Substitutions in a minibinder against a DUF5801 repeats-in-toxin domain-containing protein from Gammaproteobacteria

Target sequence: MTATALTTDGDGDTATASERIDLGGNVRFADDGPSVAVNVGNEAGILLTTQDADTIGTATDAAVTSANFGNVFSNTPNYGADGAGSTVMSYSLGLIAASGADSGLDSNGSNIYLYDISGTIVGSTSATQAGVNAGNTVFDLSVDGAGVVTLRQYAEIDHPIADDPSASGAPFDDQLAVLGNNLVSLTATALTTDGDGDTATASERIDLGGNVRFADDGPSV

Starting binder: SSDSDDEDLEVLLEMLEEAAEEVEENPENEASFFFWFLLALNALEKKGPGVNADEEYAKFKKASADERRDIMKAMKEALKKAAESQ

Folding the sequences together gives this model.
Amino acid sequence: MTATALTTDGDGDTATASERIDLGGNVRFADDGPSVAVNVGNEAGILLTTQDADTIGTATDAAVTSANFGNVFSNTPNYGADGAGSTVMSYSLGLIAASGADSGLDSNGSNIYLYDISGTIVGSTSATQAGVNAGNTVFDLSVDGAGVVTLRQYAEIDHPIADDPSASGAPFDDQLAVLGNNLVSLTATALTTDGDGDTATASERIDLGGNVRFADDGPSV
Amino acid sequence: SSDSDDEDLEVLLEMLEEAAEEVEENPENEASFFFWFLLALNALEKKGPGVNADEEYAKFKKASADERRDIMKAMKEALKKAAESQ
């Protein structure tokens, strides 16, 4: 009966039910190379919220906010018998929906469609990716090497119908337009390298629906 | 998703070069240039740890005309290398 530390592979107990196959005392297990898992925590409290009032409708004057989504991911590497190795995390944004999908958001009555342009998610009123330009881009999302996501908003987004006339002068966050589920994802990928240079990868993703929000500027009503 | 990095980077380089020429013709085209510039920076950041897109974007916005020319030359070369190494 063997016990191993949680931070190394070669755990001898429960996995050893299959690992106890003895072929003359020199048998090595077929998958004693490195392995890795990526774990996902709760992203619901990580919010990116911009204000419409600060937009000028150009790419140079965006309303900008950032949040660290990398902190919702963790990794659990297993470096094999030697225990030496390294793990590198990387992050990418992607479309869950097809390219050109309707975001469910509008700008001045025009639909906002989603495109992935070299890893930047662009919300544009153009119905084609080829037609995307600065003048029809409403927002974009980017992610850095630490998993920090940046939202830039360039034009006003239509908010849910002004269904409460008494909300005039209300706090800004009462009037939120929210990017829905099944549109944009963030993927974290772990690359584990052991002391012999062998590698393993794993990925997990989250849906950014609900995390990306566009507030109305209530005081300027 | 048609996620070919080589084709995307070549398109970004072409759009950035065209936008830079348009700014030289009419400075009011600066917004279009900065749009493609930011997208190109984001793309380069994903290719390696040597680029912080947000910092480089802010640096470029404050740069002199001579500094901007030097940065653009370096950026175009980086995009070409990234597109060719794919």
């Amino acid at each position: 009966m063997t016990a191993t530390a949680l931070t190394t592979d070669g755990d001898g107990d429960t996995a050893t039910a299959s690992e106890r196959i003895d072929l003359g005392g020199n048998v090595r297990f077929a998958d004693d190379g490195p392995s890795v898992a990526v774990n996902v925590g709760n992203e619901a409290g990580i919010l990116l919220t911009t204000q419409d009032a600060d937009t000028i409708g150009t790419a140079t004057d965006a309303a900008v906010t950032s949040a660290n989504f990398g902190n919702v991911f963790s990794n659990t590497p297993n470096y094999g018998a030697d225990g030496a190795g390294s793990t590198v995390m990387s992050y990418s944004l992607g479309l869950i929906a097809a390219s050109g999908a309707d975001s469910g958001l509008d700008s001045n009555g025009s639909n906002i469609y989603l495109y992935d342009i070299s890893g930047t998610i662009v919300g544009s009123t153009s119905a084609t990716q080829a037609g995307v330009n600065a003048g029809n881009t409403v927002f974009d999302l980017s992610v850095d090497g630490a998993g920090v996501v940046t939202l830039r908003q360039y034009a006003e987004i239509d908010h849910p119908i002004a269904d409460d006339p008494s909300a005039s002068g209300a706090p800004f966050d009462d009037q939120l337009a929210v990017l829905g589920n099944n549109l944009v994802s963030l993927t974290a990928t772990a690359l584990t390298t052991d002391g012999d240079g062998d590698t393993a990868t794993a990925s997990e993703r989250i849906d950014l629906g609900g995390n990306v929000r566009f507030a109305d500027d209530g005081p300027s009503v | 998703s048609s996620d070919s990095d080589d084709e995307d980077l070549e398109v970004l380089l072409e759009m950035l070069e065209e936008a830079a020429e348009e700014v030289e013709e009419n400075p009011e085209n600066e917004a279009s240039f900065f749009f493609w510039f930011l997208l190109a920076l984001n793309a380069l950041e994903k290719k390696g740890p040597g680029v912080n897109a947000d910092e480089e974007y802010a640096k470029f916005k404050k740069a002199s005309a001579d500094e901007r020319r030097d940065i653009m030359k370096a950026m175009k070369e980086a995009l070409k290398k990234a597109a060719e190494s794919q």

All structures and outcomes here come from computational prediction, so real binding may differ.

1. D8N with F35N is predicted to bind far more weakly than the starting design, our first template. The binder's D8, in helix 1, only grazes target S118, but F35, in helix 2, rests against the target's V132, N133, A134 and T137. The mutant has no reliable docking, plausibly because a small polar amide cannot cover that loop as a phenyl ring does.

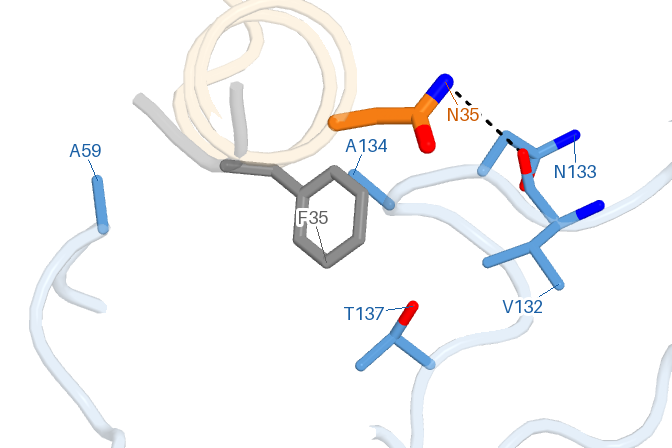
F35N near target V132, N133, A134 and T137, with the old side chain gray, the new one orange and target residues blue. Here and below, any dashes link polar atoms that lie close in one sampled model; the description keeps to bonds found in a majority of the models.

2. E45S with Y57W leaves predicted binding about the same, and the template stays. E45 (helix 2) lies against target D144 and Y57 (helix 3) against target R152, whereas serine just brushes target V143 and tryptophan finds no lasting partner. Binder K46 also loses its hydrogen bond to the target's Y91 backbone. These contacts seem dispensable here.

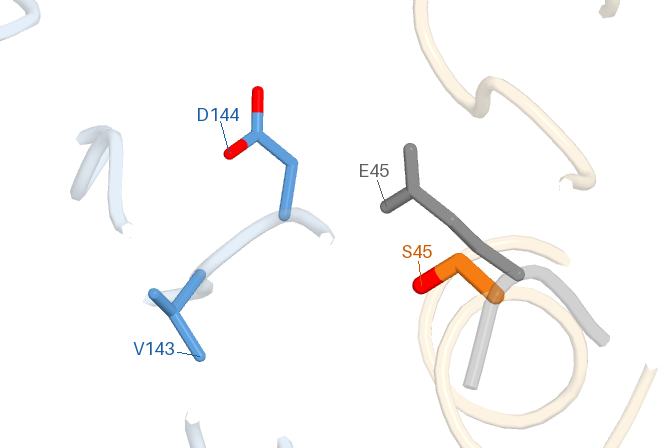
E45S beside target V143 and D144.

3. D8N with L39H is computed to be highly unfavorable. L39, in helix 2, sits against the target's I117 and T120, and the mutant cannot be placed with confidence. A polar imidazole probably suits that patch poorly, although D8N, shared with the first mutant, could contribute.

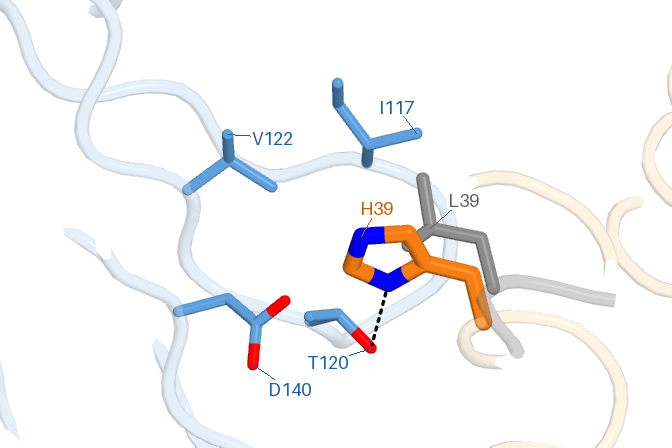
L39H with target I117, T120, V122 and D140.

4. F34L with F35A is predicted to destabilize the complex severely, and no dependable binding mode emerges. F34 has no persistent target contact in the template, so the likelier cause is trimming F35 to a methyl group, too short to span the target's V132 to T137 loop.

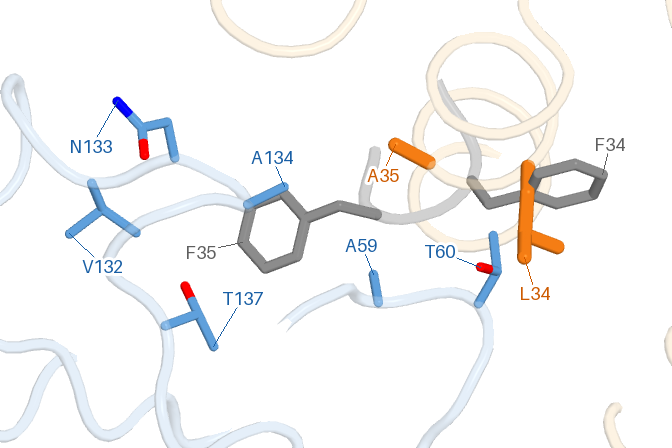
F35A and F34L laid onto the template's pose, near target T60, V132, N133, A134 and T137.

5. Combining F35Y, N42M and D54H is predicted to diminish binding sharply, leaving the docking uncertain. Tyrosine adds a hydroxyl to the ring at 35, and methionine cannot make N42's hydrogen bond to target T120. In helix 3, histidine replaces the carboxylate that hydrogen-bonds to target T150 and forms a salt bridge with target R152. Any of these could be responsible.

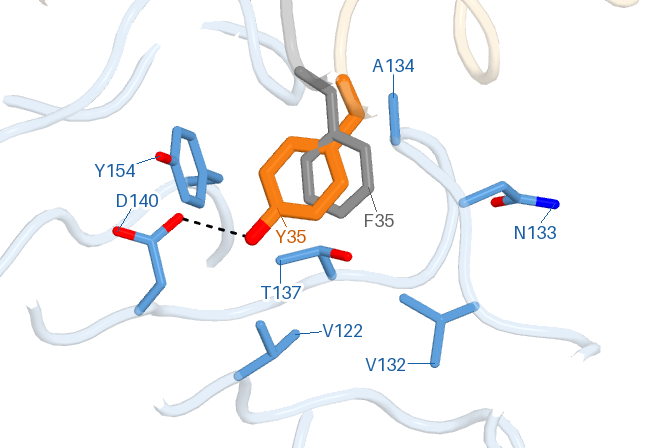
F35Y among target V122, V132, N133, A134, T137 and D140.

6. The mutant carrying F34H, F35M and Y57E is predicted to bind much more weakly. It docks differently, with H34 hydrogen-bonding to target D140 and touching R152, and M35 meeting the target's A134, T137 and Y154 but leaving V132 and N133. E57 loses tyrosine's contact with target R152 despite its complementary charge. The new contacts apparently cannot replace the original fit.

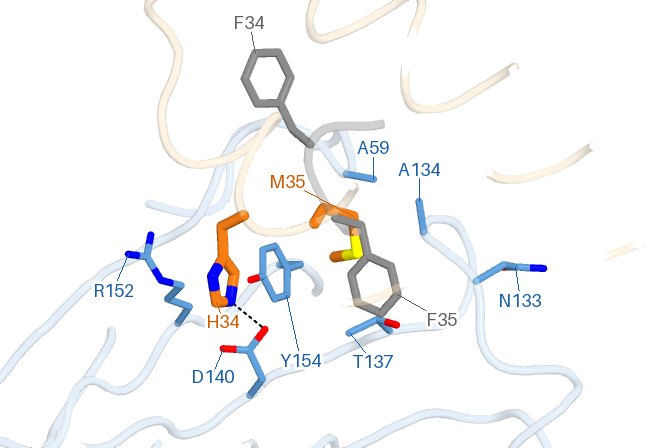
F35M and F34H with target A134, T137, D140, R152 and Y154.

7. S32N with L41A, both in helix 2, is predicted to boost binding greatly, and this becomes the template. Serine only skims target A134, while the longer asparagine settles against it and hydrogen-bonds to its backbone. Position 41 has no stable target contact before or after. Binder F35 now also reaches target V122, though binder K61 comes near the like-charged target R152. The new hydrogen bond is an appealing explanation, but L41A may help by letting the helix reseat.

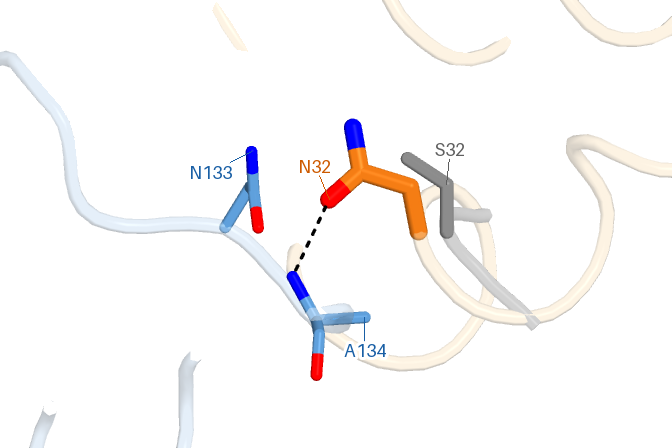
S32N beside target N133 and A134.

8. S1T, A31M and L38M together are computed to be strongly unfavorable. Residue 1, at the binder's tip, stays clear of the target, and M31 merely grazes target A134, as alanine does. L38, in helix 2, lies against target R152, which methionine hardly reaches. F35 also loses target V122, and K46 its hydrogen bonds to the target's Y91 and V143 backbones, suggesting that the whole helix sits less snugly.

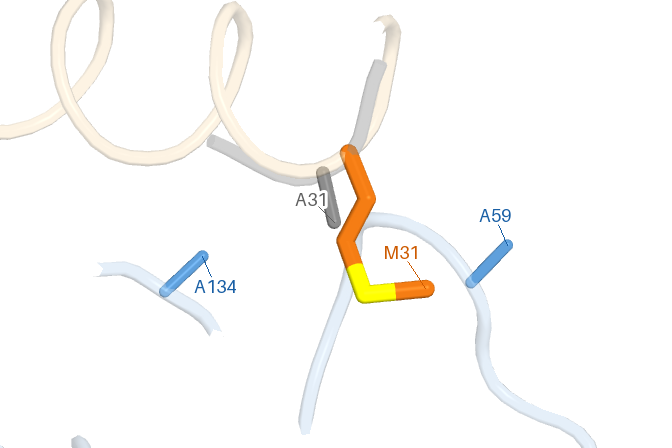
A31M near target A59 and A134.

9. E30V, K46Q and K47R, all in helix 2, are predicted to stabilize the complex, and all three enter the template. Glutamine keeps lysine's hydrogen bonds to the target's Y91 and V143 backbones, so a neutral donor appears sufficient. R47 newly brushes target S118, position 30 stays out of contact, and N32 loses some packing against target A134. These small shifts do not clearly explain the gain.

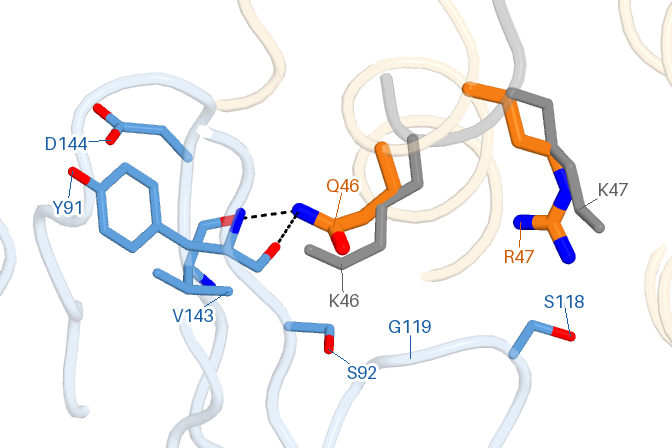
K46Q and K47R with target Y91, S92, S118, V143 and D144.

10. With F35Y, R47H and Y57H, the binder is predicted to bind far more weakly, and its placement becomes unreliable. The histidines replace a light touch on target S118 and a contact with target R152 that mutant 2 does without. Suspicion therefore falls on F35Y, as a hydroxyl may fit badly in the space between target V122 and the V132 to T137 loop, though it is not tested alone.

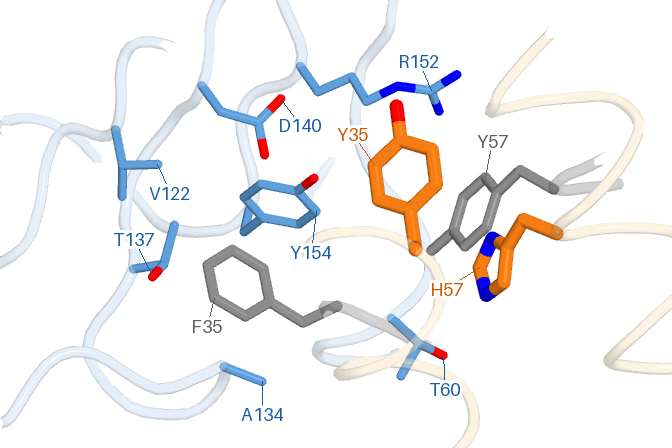
F35Y and Y57H laid onto the template's pose, with target T60, V122, A134, T137 and R152.

11. V23L in helix 1 with K80R in helix 4 is predicted to diminish binding. Neither position holds a target contact before or after, and binder D54 even regains its hydrogen bond to target T150. The contacts do not account for this loss.

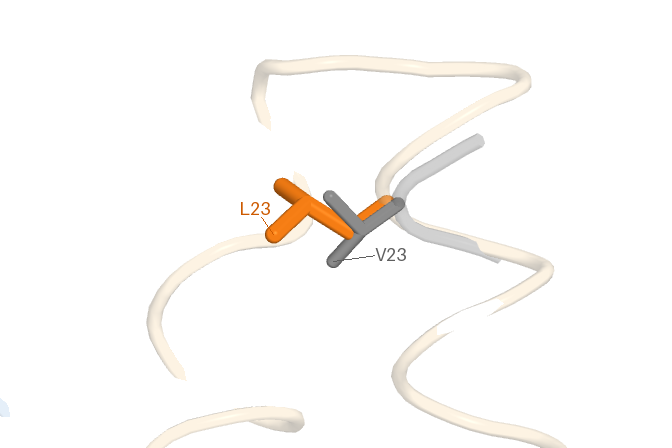
V23L, with no target residue close enough to draw.

12. L12H, L39K and R47G are predicted to destabilize the complex markedly, with no trustworthy docking left. In the template, L12 (helix 1) skims the target's I117 and S118, and R47 skims S118. Lysine at 39 would bring a charge to where leucine meets target I117 and T120, which is probably costly, and glycine may also loosen helix 2.

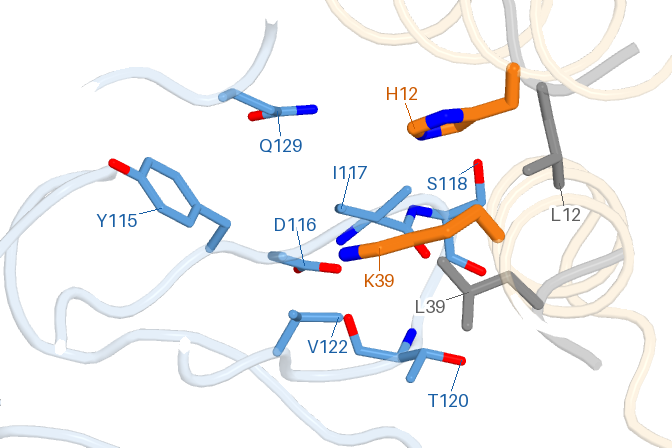
L39K and L12H laid onto the template's pose, near target I117, S118, T120 and V122.

13. L12Q with N32T is computed to be very unfavorable. Q12 gains a hydrogen bond to target S118, and binder E45 a backbone hydrogen bond to target G145. However, the shorter, branched T32 loses asparagine's bond to the target's A134 backbone, F35 leaves target V122, and Q46 releases target Y91 and V143. This fits the idea that N32 helps seat helix 2, although L12Q may share the blame.

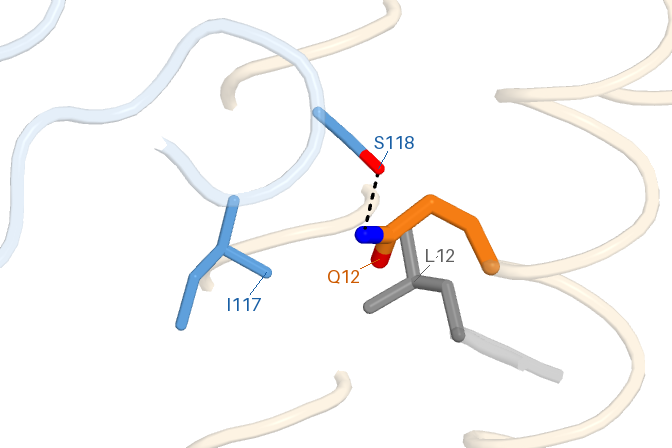
L12Q beside target I117 and S118.

14. D8A with R69V is predicted to bind more weakly. Alanine grazes target S118 just as aspartate does, and position 69, in helix 4, has no regular target contact either way. Elsewhere, Y57 moves from target R152 to T60, bonding to its backbone, and Q46 loses target Y91. Any effect seems to be indirect.

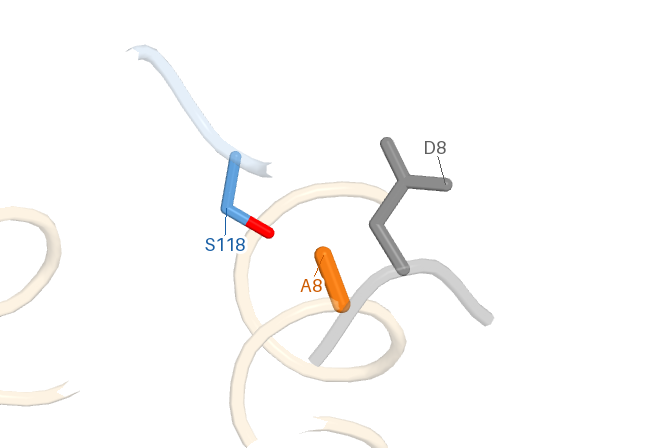
D8A near target S118.

15. D54E, A65P and D70K are computed to be roughly neutral, and are not carried forward. Glutamate preserves the salt bridge to target R152, suggesting that charge matters more than length at 54. The other two substitutions, in helix 4, stay off the interface.

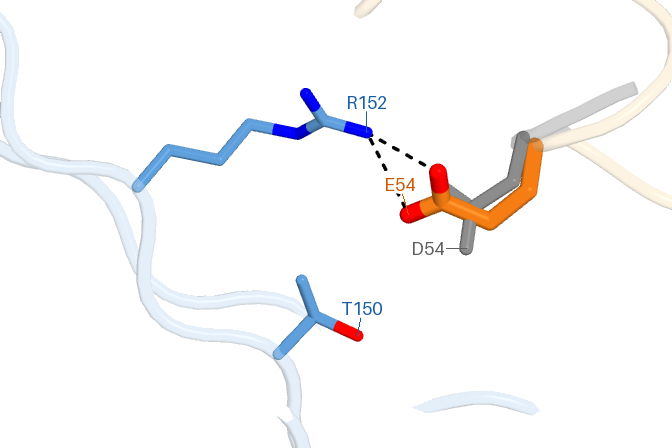
D54E with target T150 and R152.

16. For W36I, L39S and D54W, predicted binding is drastically diminished. In the template, W36 (helix 2) and L39 both lean on target I117. The mutant docks another way, with I36 out of contact and S39 only brushing target T60. W54 gives up the salt bridge and occupies the target's I117, T120, V122 and V132 patch, hydrogen-bonding to T137. That broad contact seemingly cannot make up for the lost anchors.

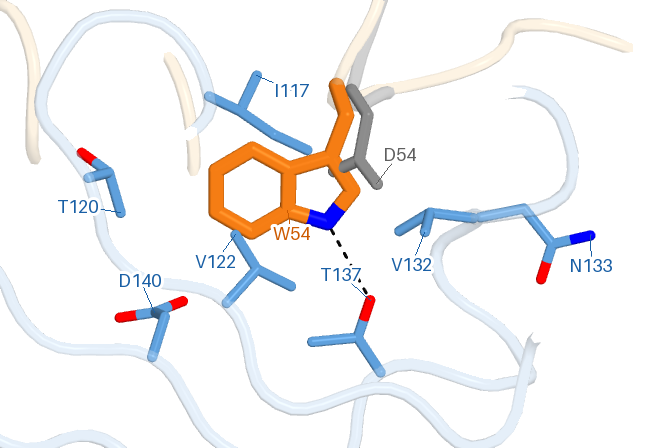
D54W with the old binder laid onto the new pose, among target I117, T120, V122, V132, T137 and D140.

17. L38I, L39M and Y57F together are predicted to destabilize the complex. Methionine keeps leucine's contacts with target I117 and T120 and adds V122. But the beta-branched I38 scarcely reaches target R152, F57 loses it, and Q46 drops its bond to target V143. Thinner packing around R152 may outweigh what M39 adds.

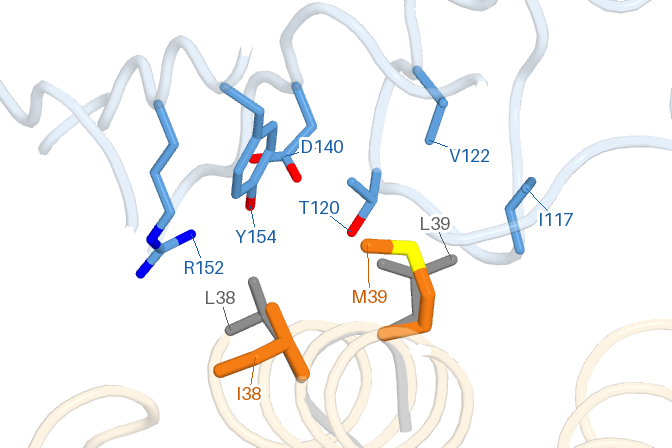
L39M and L38I with target I117, T120, V122 and R152.

The best design overall is mutant 9, which carries E30V, S32N, L41A, K46Q and K47R. It has a confidently modelled interface and is predicted to bind far more tightly than the starting design.

Final binder: SSDSDDEDLEVLLEMLEEAAEEVEENPENVANFFFWFLLAANALEQRGPGVNADEEYAKFKKASADERRDIMKAMKEALKKAAESQ

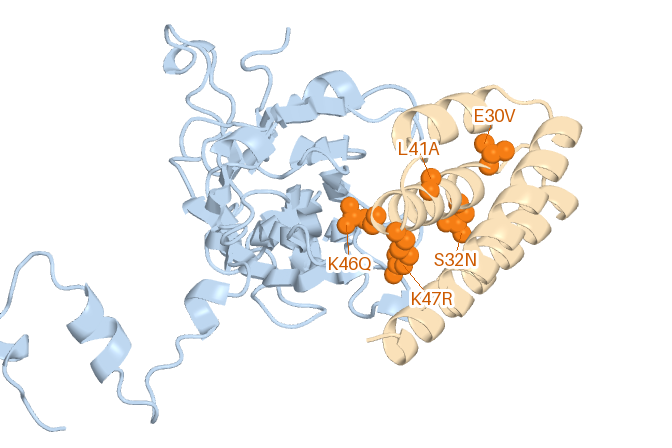
The final complex, with the target pale blue, the binder pale orange and the side chains that differ from the start as orange spheres.

For this target, the predictions favor a binder whose helix 2 has a nonpolar center flanked by hydrogen-bonding groups. The center is F35 against the target's V122 and V132 to T137 loop, W36 and L39 against target I117, and L38 against target R152. Around it, they favor asparagine at 32 for the target's A134 backbone, N42 for target T120, and a donor such as glutamine at 46 for the target's Y91 and V143 backbones. Helix 3 is best given an acidic residue at 54 for target R152, while the contacts of E45 and Y57 look more negotiable.

The predictions argue against replacing F35, even with tyrosine, against polar or charged residues at 39, and against swapping L38 for methionine or isoleucine. Because substitutions always come in groups here, these preferences are inferences. A new contact is also no guarantee of tighter predicted binding, particularly when helix 2 loses its hold elsewhere.